Biochemist: The site is a helical surface where greasy side chains lie among histidines and charged groups, so a binder has to cover hydrocarbon without stranding polar atoms. The target is subunit IIA of a PTS lactose/cellobiose transporter from Bacillota.

Target sequence: MDTYETAFTLILNAGNSKSKSLMAIEEARDFNFDEAVSLIKEAREDLKSAHQTQTELIQGEARGEKSELSLILVHAQDHLTTAMIMIDQAEEFLNIYRLLSKVIKKEDLEG

Starting 69-residue minibinder: SRRRRRRLFRYFLRFVRSEIRVIRRLAASGDLSPDEKDWLRRLVERLAEEERKEIRAYRREERRDRRRR

This is the structural model for those sequences.
């Protein structure tokens, strides 16, 4: 597999995932919880193949298999990691806004 | 919804533009061979194509929504 094609795909998938995590937080803030959950699910799906690729590289290296490593591939992996953190954070924001919705109204948030 | 589509579009464009800027900076390094610089320039071109594709898709959906109003 071409290293640049791998990096491009990882970067693009991470970008799509990060965008959906940010939007999920916005939907949760507006108490649109079904939409926020859907966006979090989509954000996880965007990263699914990237996770598999990362896992295969790590397992191959543990078996003594040599792989090409480049700074651009490391940069792409950083985006994968930060995208996962953003998903986890979006889920926590969802939890917080669910609790808030039990004590405040949507109109008060738009003030 | 239109709000969701617009916000996702903005977030994605911001991400891609930031990546293009970072990779162009890497390609401008004096420590890279001409082949390495060309490789990074091709990556920038691929990302720029994704940016243009996303802009066209967004404009197409906006035109469709206007015709349905």

Structural biologist: The binder lays two helices against that surface. All the structures and binding effects here are computed predictions, not measurements. Each variant is compared with the baseline, the best design so far.

Biochemist: Binder R4 forms salt bridges with target E35 and E42 and touches L39; binder E19 touches target I11 and hydrogen-bonds to H75 and H79. Does R to M at position 4, with E to K at position 19, bind more tightly or more loosely?

Structural biologist: More loosely, by prediction, with no reliable pose. Both mutations remove polar partners for the target, so neither can be singled out.

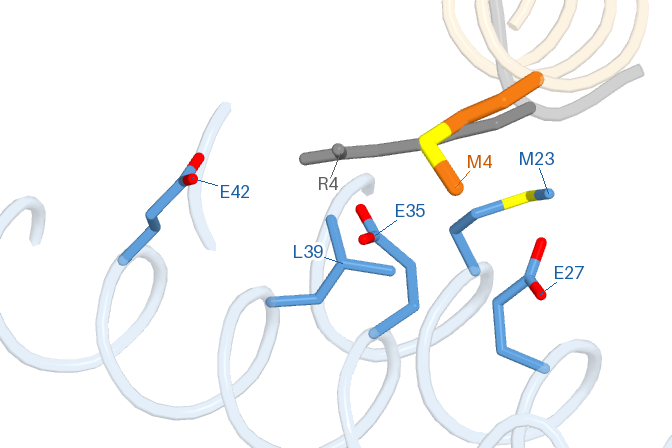
R to M at position 4 near target E35, L39 and E42, with old side chain gray, new orange and target residues blue. In every panel, a dashed line is a polar contact in that particular model; the description keeps to bonds found in a majority of the models.

Biochemist: Binder W39, on the second helix, rests against target T3 and Y4. Would W to D at position 39 destabilise the complex?

Structural biologist: No, the complex is likely much more stable, and this becomes the baseline. The aspartate still touches Y4, and binder R42 gains a salt bridge to target D2. Removing the bulky ring may let the helix settle better.

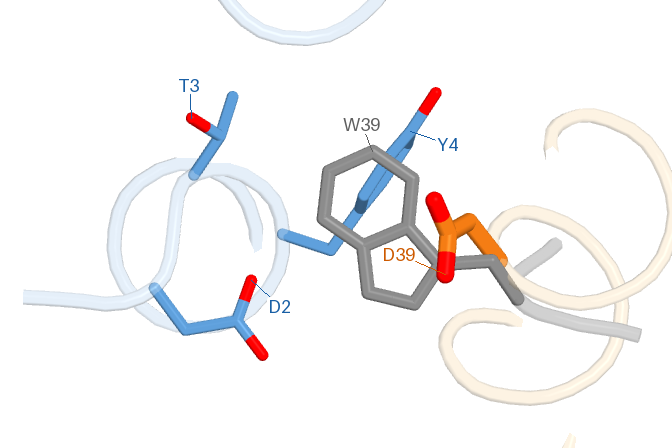
W to D at position 39, beside target D2, T3 and Y4.

Biochemist: Binder F12 contacts target L12, G15, N16 and S19. Is F to W at position 12 a gain or a loss?

Structural biologist: Neither, in the prediction, so the baseline stands. Tryptophan adds a hydrogen bond to N16 but leaves L12 and G15, while binder R3 loses its salt bridges to target E27 and D30. These changes may cancel.

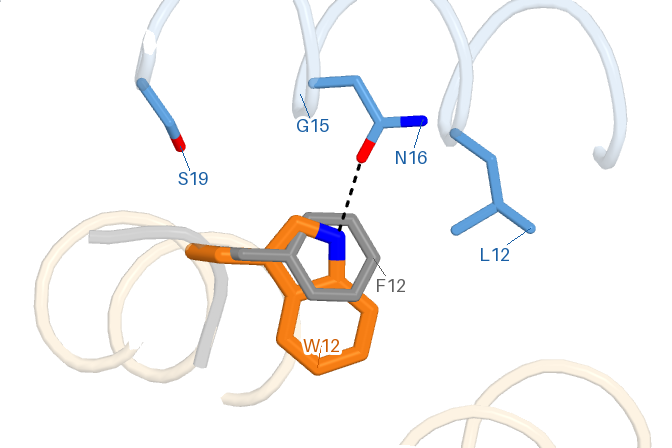
F to W at position 12, with target L12, G15, N16 and S19.

Biochemist: Binder I23 has no consistent target contact, and binder E36 only grazes target Y4. Will I to L at position 23, with E to D at position 36, engage the target more strongly?

Structural biologist: Yes, more strongly in the model, and both carry forward. Leucine reaches target H75 and aspartate meets L71. Binder L32 and L40 also gain L71, and binder D39 gains I72. This added packing probably outweighs losses elsewhere, including the bridge to target D2, though the credit cannot be divided.

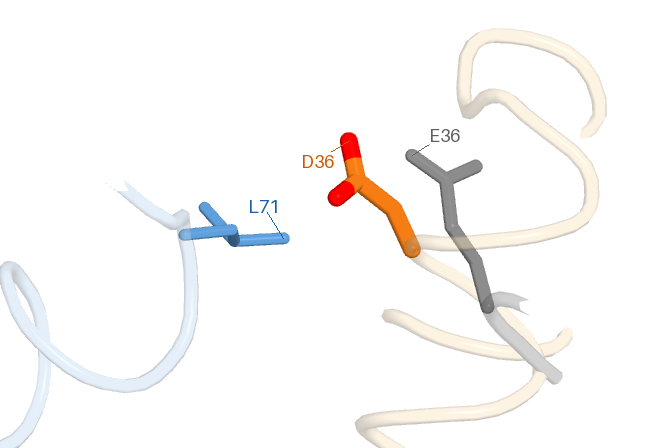
E to D at position 36, beside target L71.

Biochemist: Binder R7 lies against target M23 and pairs with E26. True or false: R to K at position 7 outperforms the baseline.

Structural biologist: False, they are predicted to tie, so arginine stays. Lysine keeps both interactions, suggesting that either cation serves.

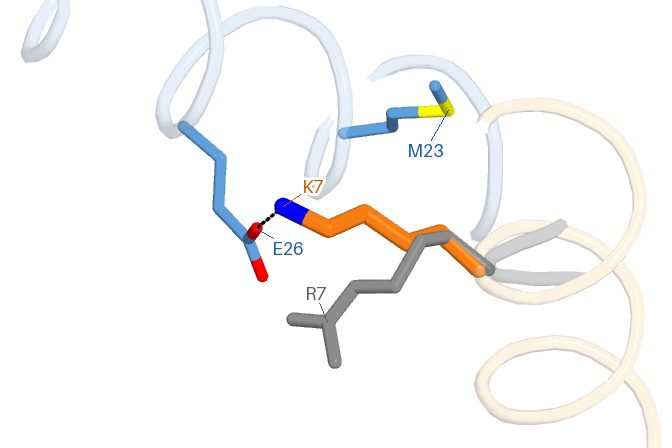
R to K at position 7, with target M23 and E26.

Biochemist: Binder E19 bonds to the two target histidines, and binder D36 touches target L71. What is the expected outcome of E to R at position 19 with D to N at position 36?

Structural biologist: Binding is likely severely impaired, and no dependable pose emerges. Arginine cannot accept hydrogen bonds as a carboxylate does, a plausible cause, although the asparagine may contribute.

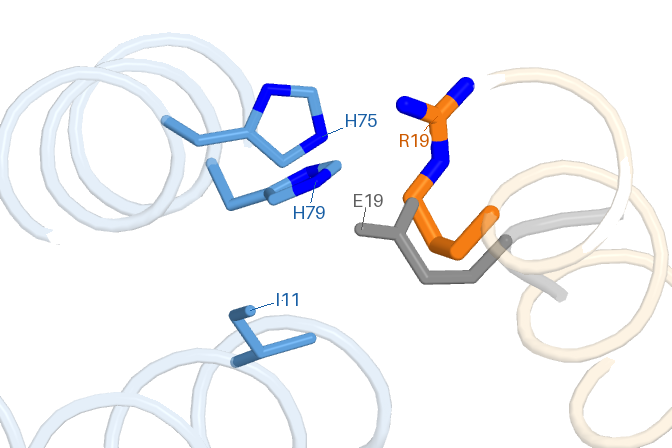
E to R at position 19, near target I11, H75 and H79.

Biochemist: Binder E19 and L23 both touch target H75. Is binding tighter or looser with E to T at position 19 and L to Y at position 23?

Structural biologist: Far looser, as modelled. Threonine only brushes target I11 and H79. Tyrosine lies against I11 and H75 and hydrogen-bonds to H79, but apparently cannot replace the glutamate's bonds to both histidines, and may itself fit poorly.

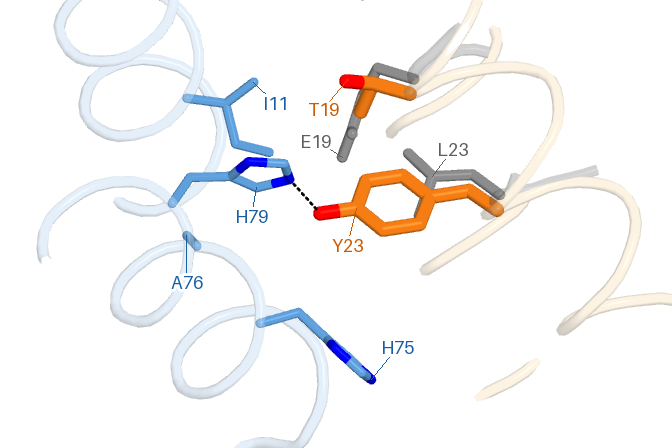
E to T at position 19 and L to Y at position 23, with target I11, H75 and H79.

Biochemist: Binder L43 nestles among target Y4, F8, I11 and I72. Would L to Y at position 43 destabilise the complex?

Structural biologist: Yes, likely by a wide margin. Tyrosine loses Y4, while binder E19, L23 and L32 lose packing against target I11, H75 and L71 respectively. The larger, polar-tipped ring probably disrupts a snug hydrophobic fit.

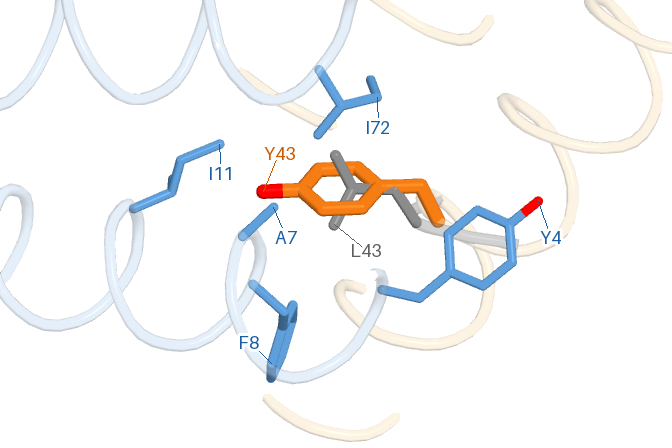
L to Y at position 43, among target Y4, F8, I11 and I72.

Biochemist: Binder D36 touches target L71, and binder L47 touches target F8. Gain or loss for D to W at position 36 with L to Y at position 47?

Structural biologist: A large predicted loss. Tryptophan covers target L71 and I72, and tyrosine adds I11 and a hydrogen bond to the F8 backbone. Yet several first-helix contacts disappear, including binder L23 with target H75. Either ring might be shifting the binder.

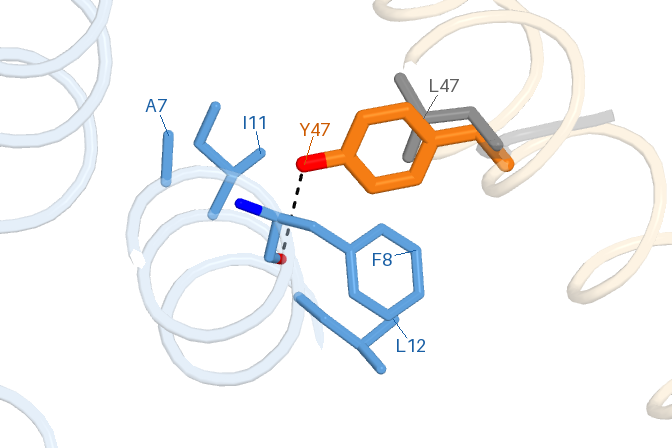
L to Y at position 47, beside target F8, I11 and L12.

Biochemist: Binder E19 touches target I11 as well as bonding to the histidines. Will E to L at position 19, alone, strengthen engagement?

Structural biologist: No, predicted binding is much weaker, without a trustworthy pose. This isolates the position: leucine offers hydrocarbon but no hydrogen bonds, which suggests the histidines need a polar partner.

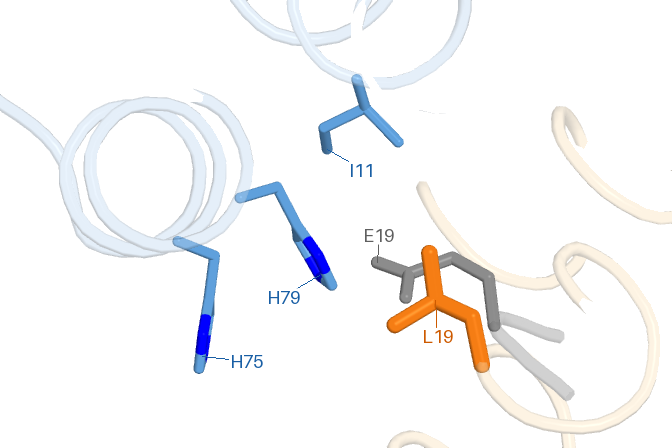
E to L at position 19, with target I11, H75 and H79.

Biochemist: Binder D36 sits against target L71. True or false: D to R at position 36 beats the baseline.

Structural biologist: False, it is expected to underperform. Arginine merely skims target E68, binder L32 and L40 lose L71, and binder L23 loses H75. The long cation seems to unsettle that packing.

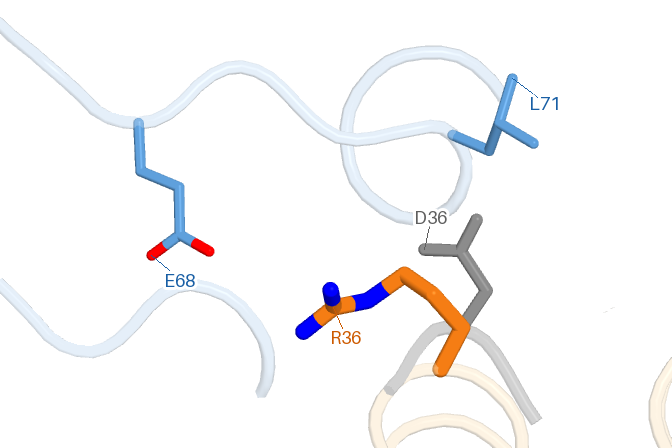
D to R at position 36, near target E68 and L71.

Biochemist: Binder L26 hardly reaches target L71, while binder L40 covers L71 and I72. What do you expect from L to F at both positions 26 and 40?

Structural biologist: Likely comparable binding, so both leucines stay. Binder F40 keeps the same partners, and F26 gains target H75 as binder L23 loses it, apparently just an exchange.

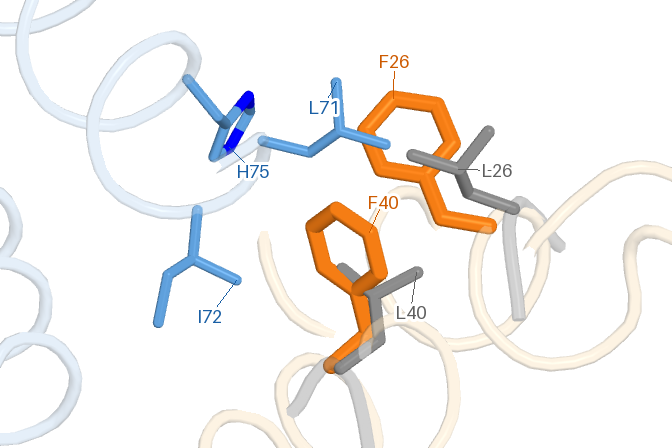
L to F at positions 26 and 40, with target L71, I72 and H75.

Biochemist: Given the marginal contact of binder L26 with target L71, does L to V at position 26 tighten or loosen binding?

Structural biologist: Neither; it is predicted to bind about as well and is not kept. Valine has no lasting target contact, so this position probably contributes little.

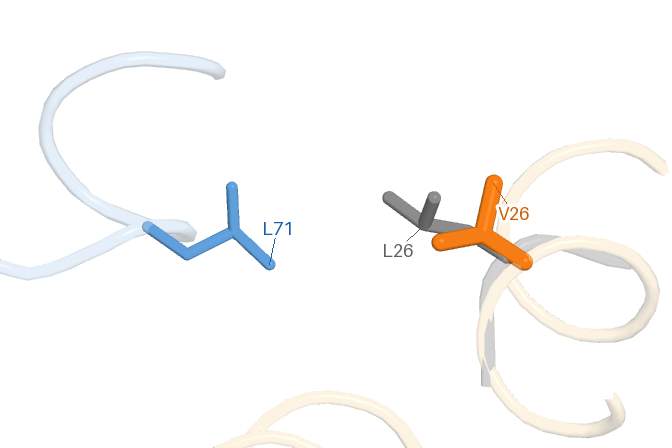
L to V at position 26, near target L71.

Biochemist: Binder R7 touches target M23 and pairs with E26; binder L8 lies on target S19, K20 and M23. Would R to M at position 7, with L to F at position 8, destabilise the complex?

Structural biologist: No, it is likely stabilised, and this is the new baseline. Methionine spreads over target M23, E26 and E27, and phenylalanine over N16, S19 and M23. Binder R10 takes over the E26 salt bridge, although binder R4 now nears the like-charged target K20. The pair plausibly improves packing without sacrificing the ion pair.

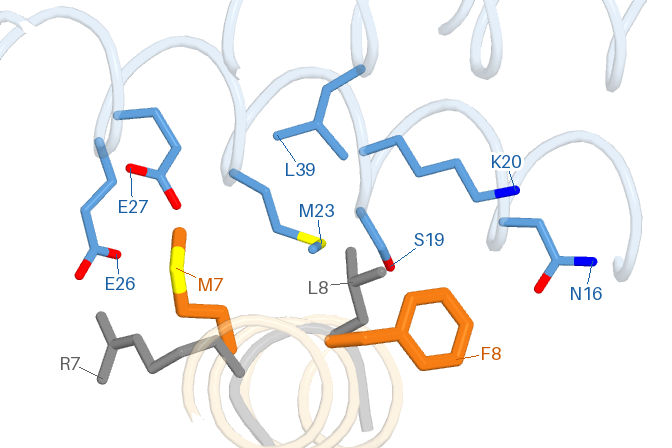
R to M at position 7 and L to F at position 8, with target N16, S19, M23, E26 and E27.

Biochemist: Binder E19 holds both target histidines; binder R46 touches target Y4 and F8 and pairs with E5. Is E to D at position 19, with R to M at position 46, a gain or a loss?

Structural biologist: Neither is predicted, so the baseline stands. Aspartate loses target I11 but bonds to both histidines, suggesting the carboxylate matters more than its reach. Methionine keeps Y4 and F8, and a regained bridge from binder R42 to target D2 may offset losing E5.

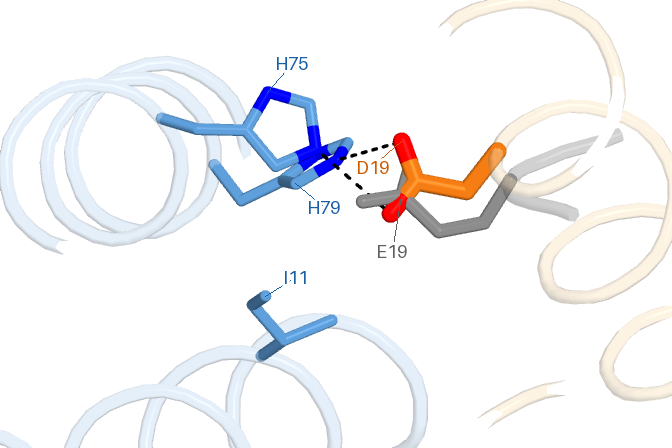
E to D at position 19, with target I11, H75 and H79.

Biochemist: Binder R4 pairs with target E35 and E42 near K20, and binder E19 still bonds to the histidines. Will R to H at position 4, with E to V at position 19, bind more strongly?

Structural biologist: No, far less strongly by prediction, and the pose is uncertain. Losing the carboxylate could suffice, as with leucine, so the histidine's effect is unknown.

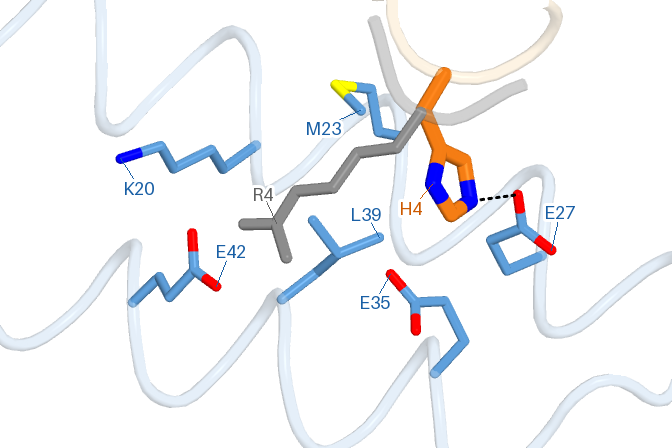
R to H at position 4, near target K20, E35 and E42.

Biochemist: Which design is best overall?

Structural biologist: The one carrying M7, F8, L23, D36 and D39. It is predicted to bind far better than the start, with a confidently modelled interface.

Final sequence: SRRRRRMFFRYFLRFVRSEIRVLRRLAASGDLSPDDKDDLRRLVERLAEEERKEIRAYRREERRDRRRR

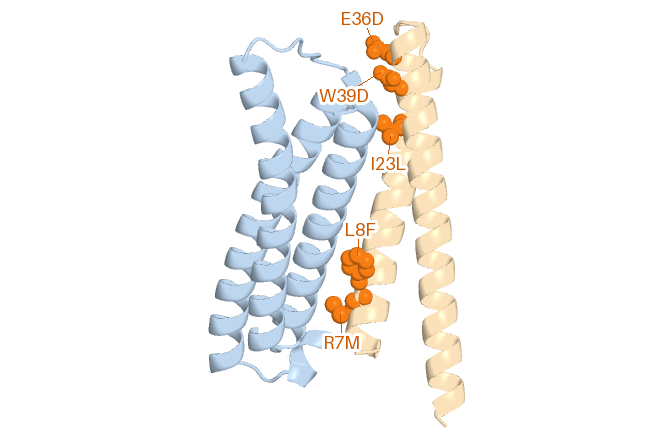
The final complex, with target pale blue, binder pale orange and side chains that differ from the start as orange spheres.

Biochemist: What does this target want from a binder?

Structural biologist: The predictions favor a carboxylate at binder position 19, facing target H75 and H79; every variant without one fares worse. They favor leucine at 43 in the hydrophobic patch around target F8, I11 and I72, and aspartate over tryptophan at 39. Leucine at 23 with aspartate at 36 supports packing around target H75 and L71, while methionine at 7 with phenylalanine at 8 covers target M23.

Binder Y11, F12 and F15 supply aromatic packing along the first helix, and R3, R4 and R10 meet the target's acidic residues, though their separate contributions are untested. Avoid tyrosine at 43, arginine at 36, and tryptophan at 36 combined with tyrosine at 47. Larger side chains can add local contacts while the predicted fit as a whole gets worse.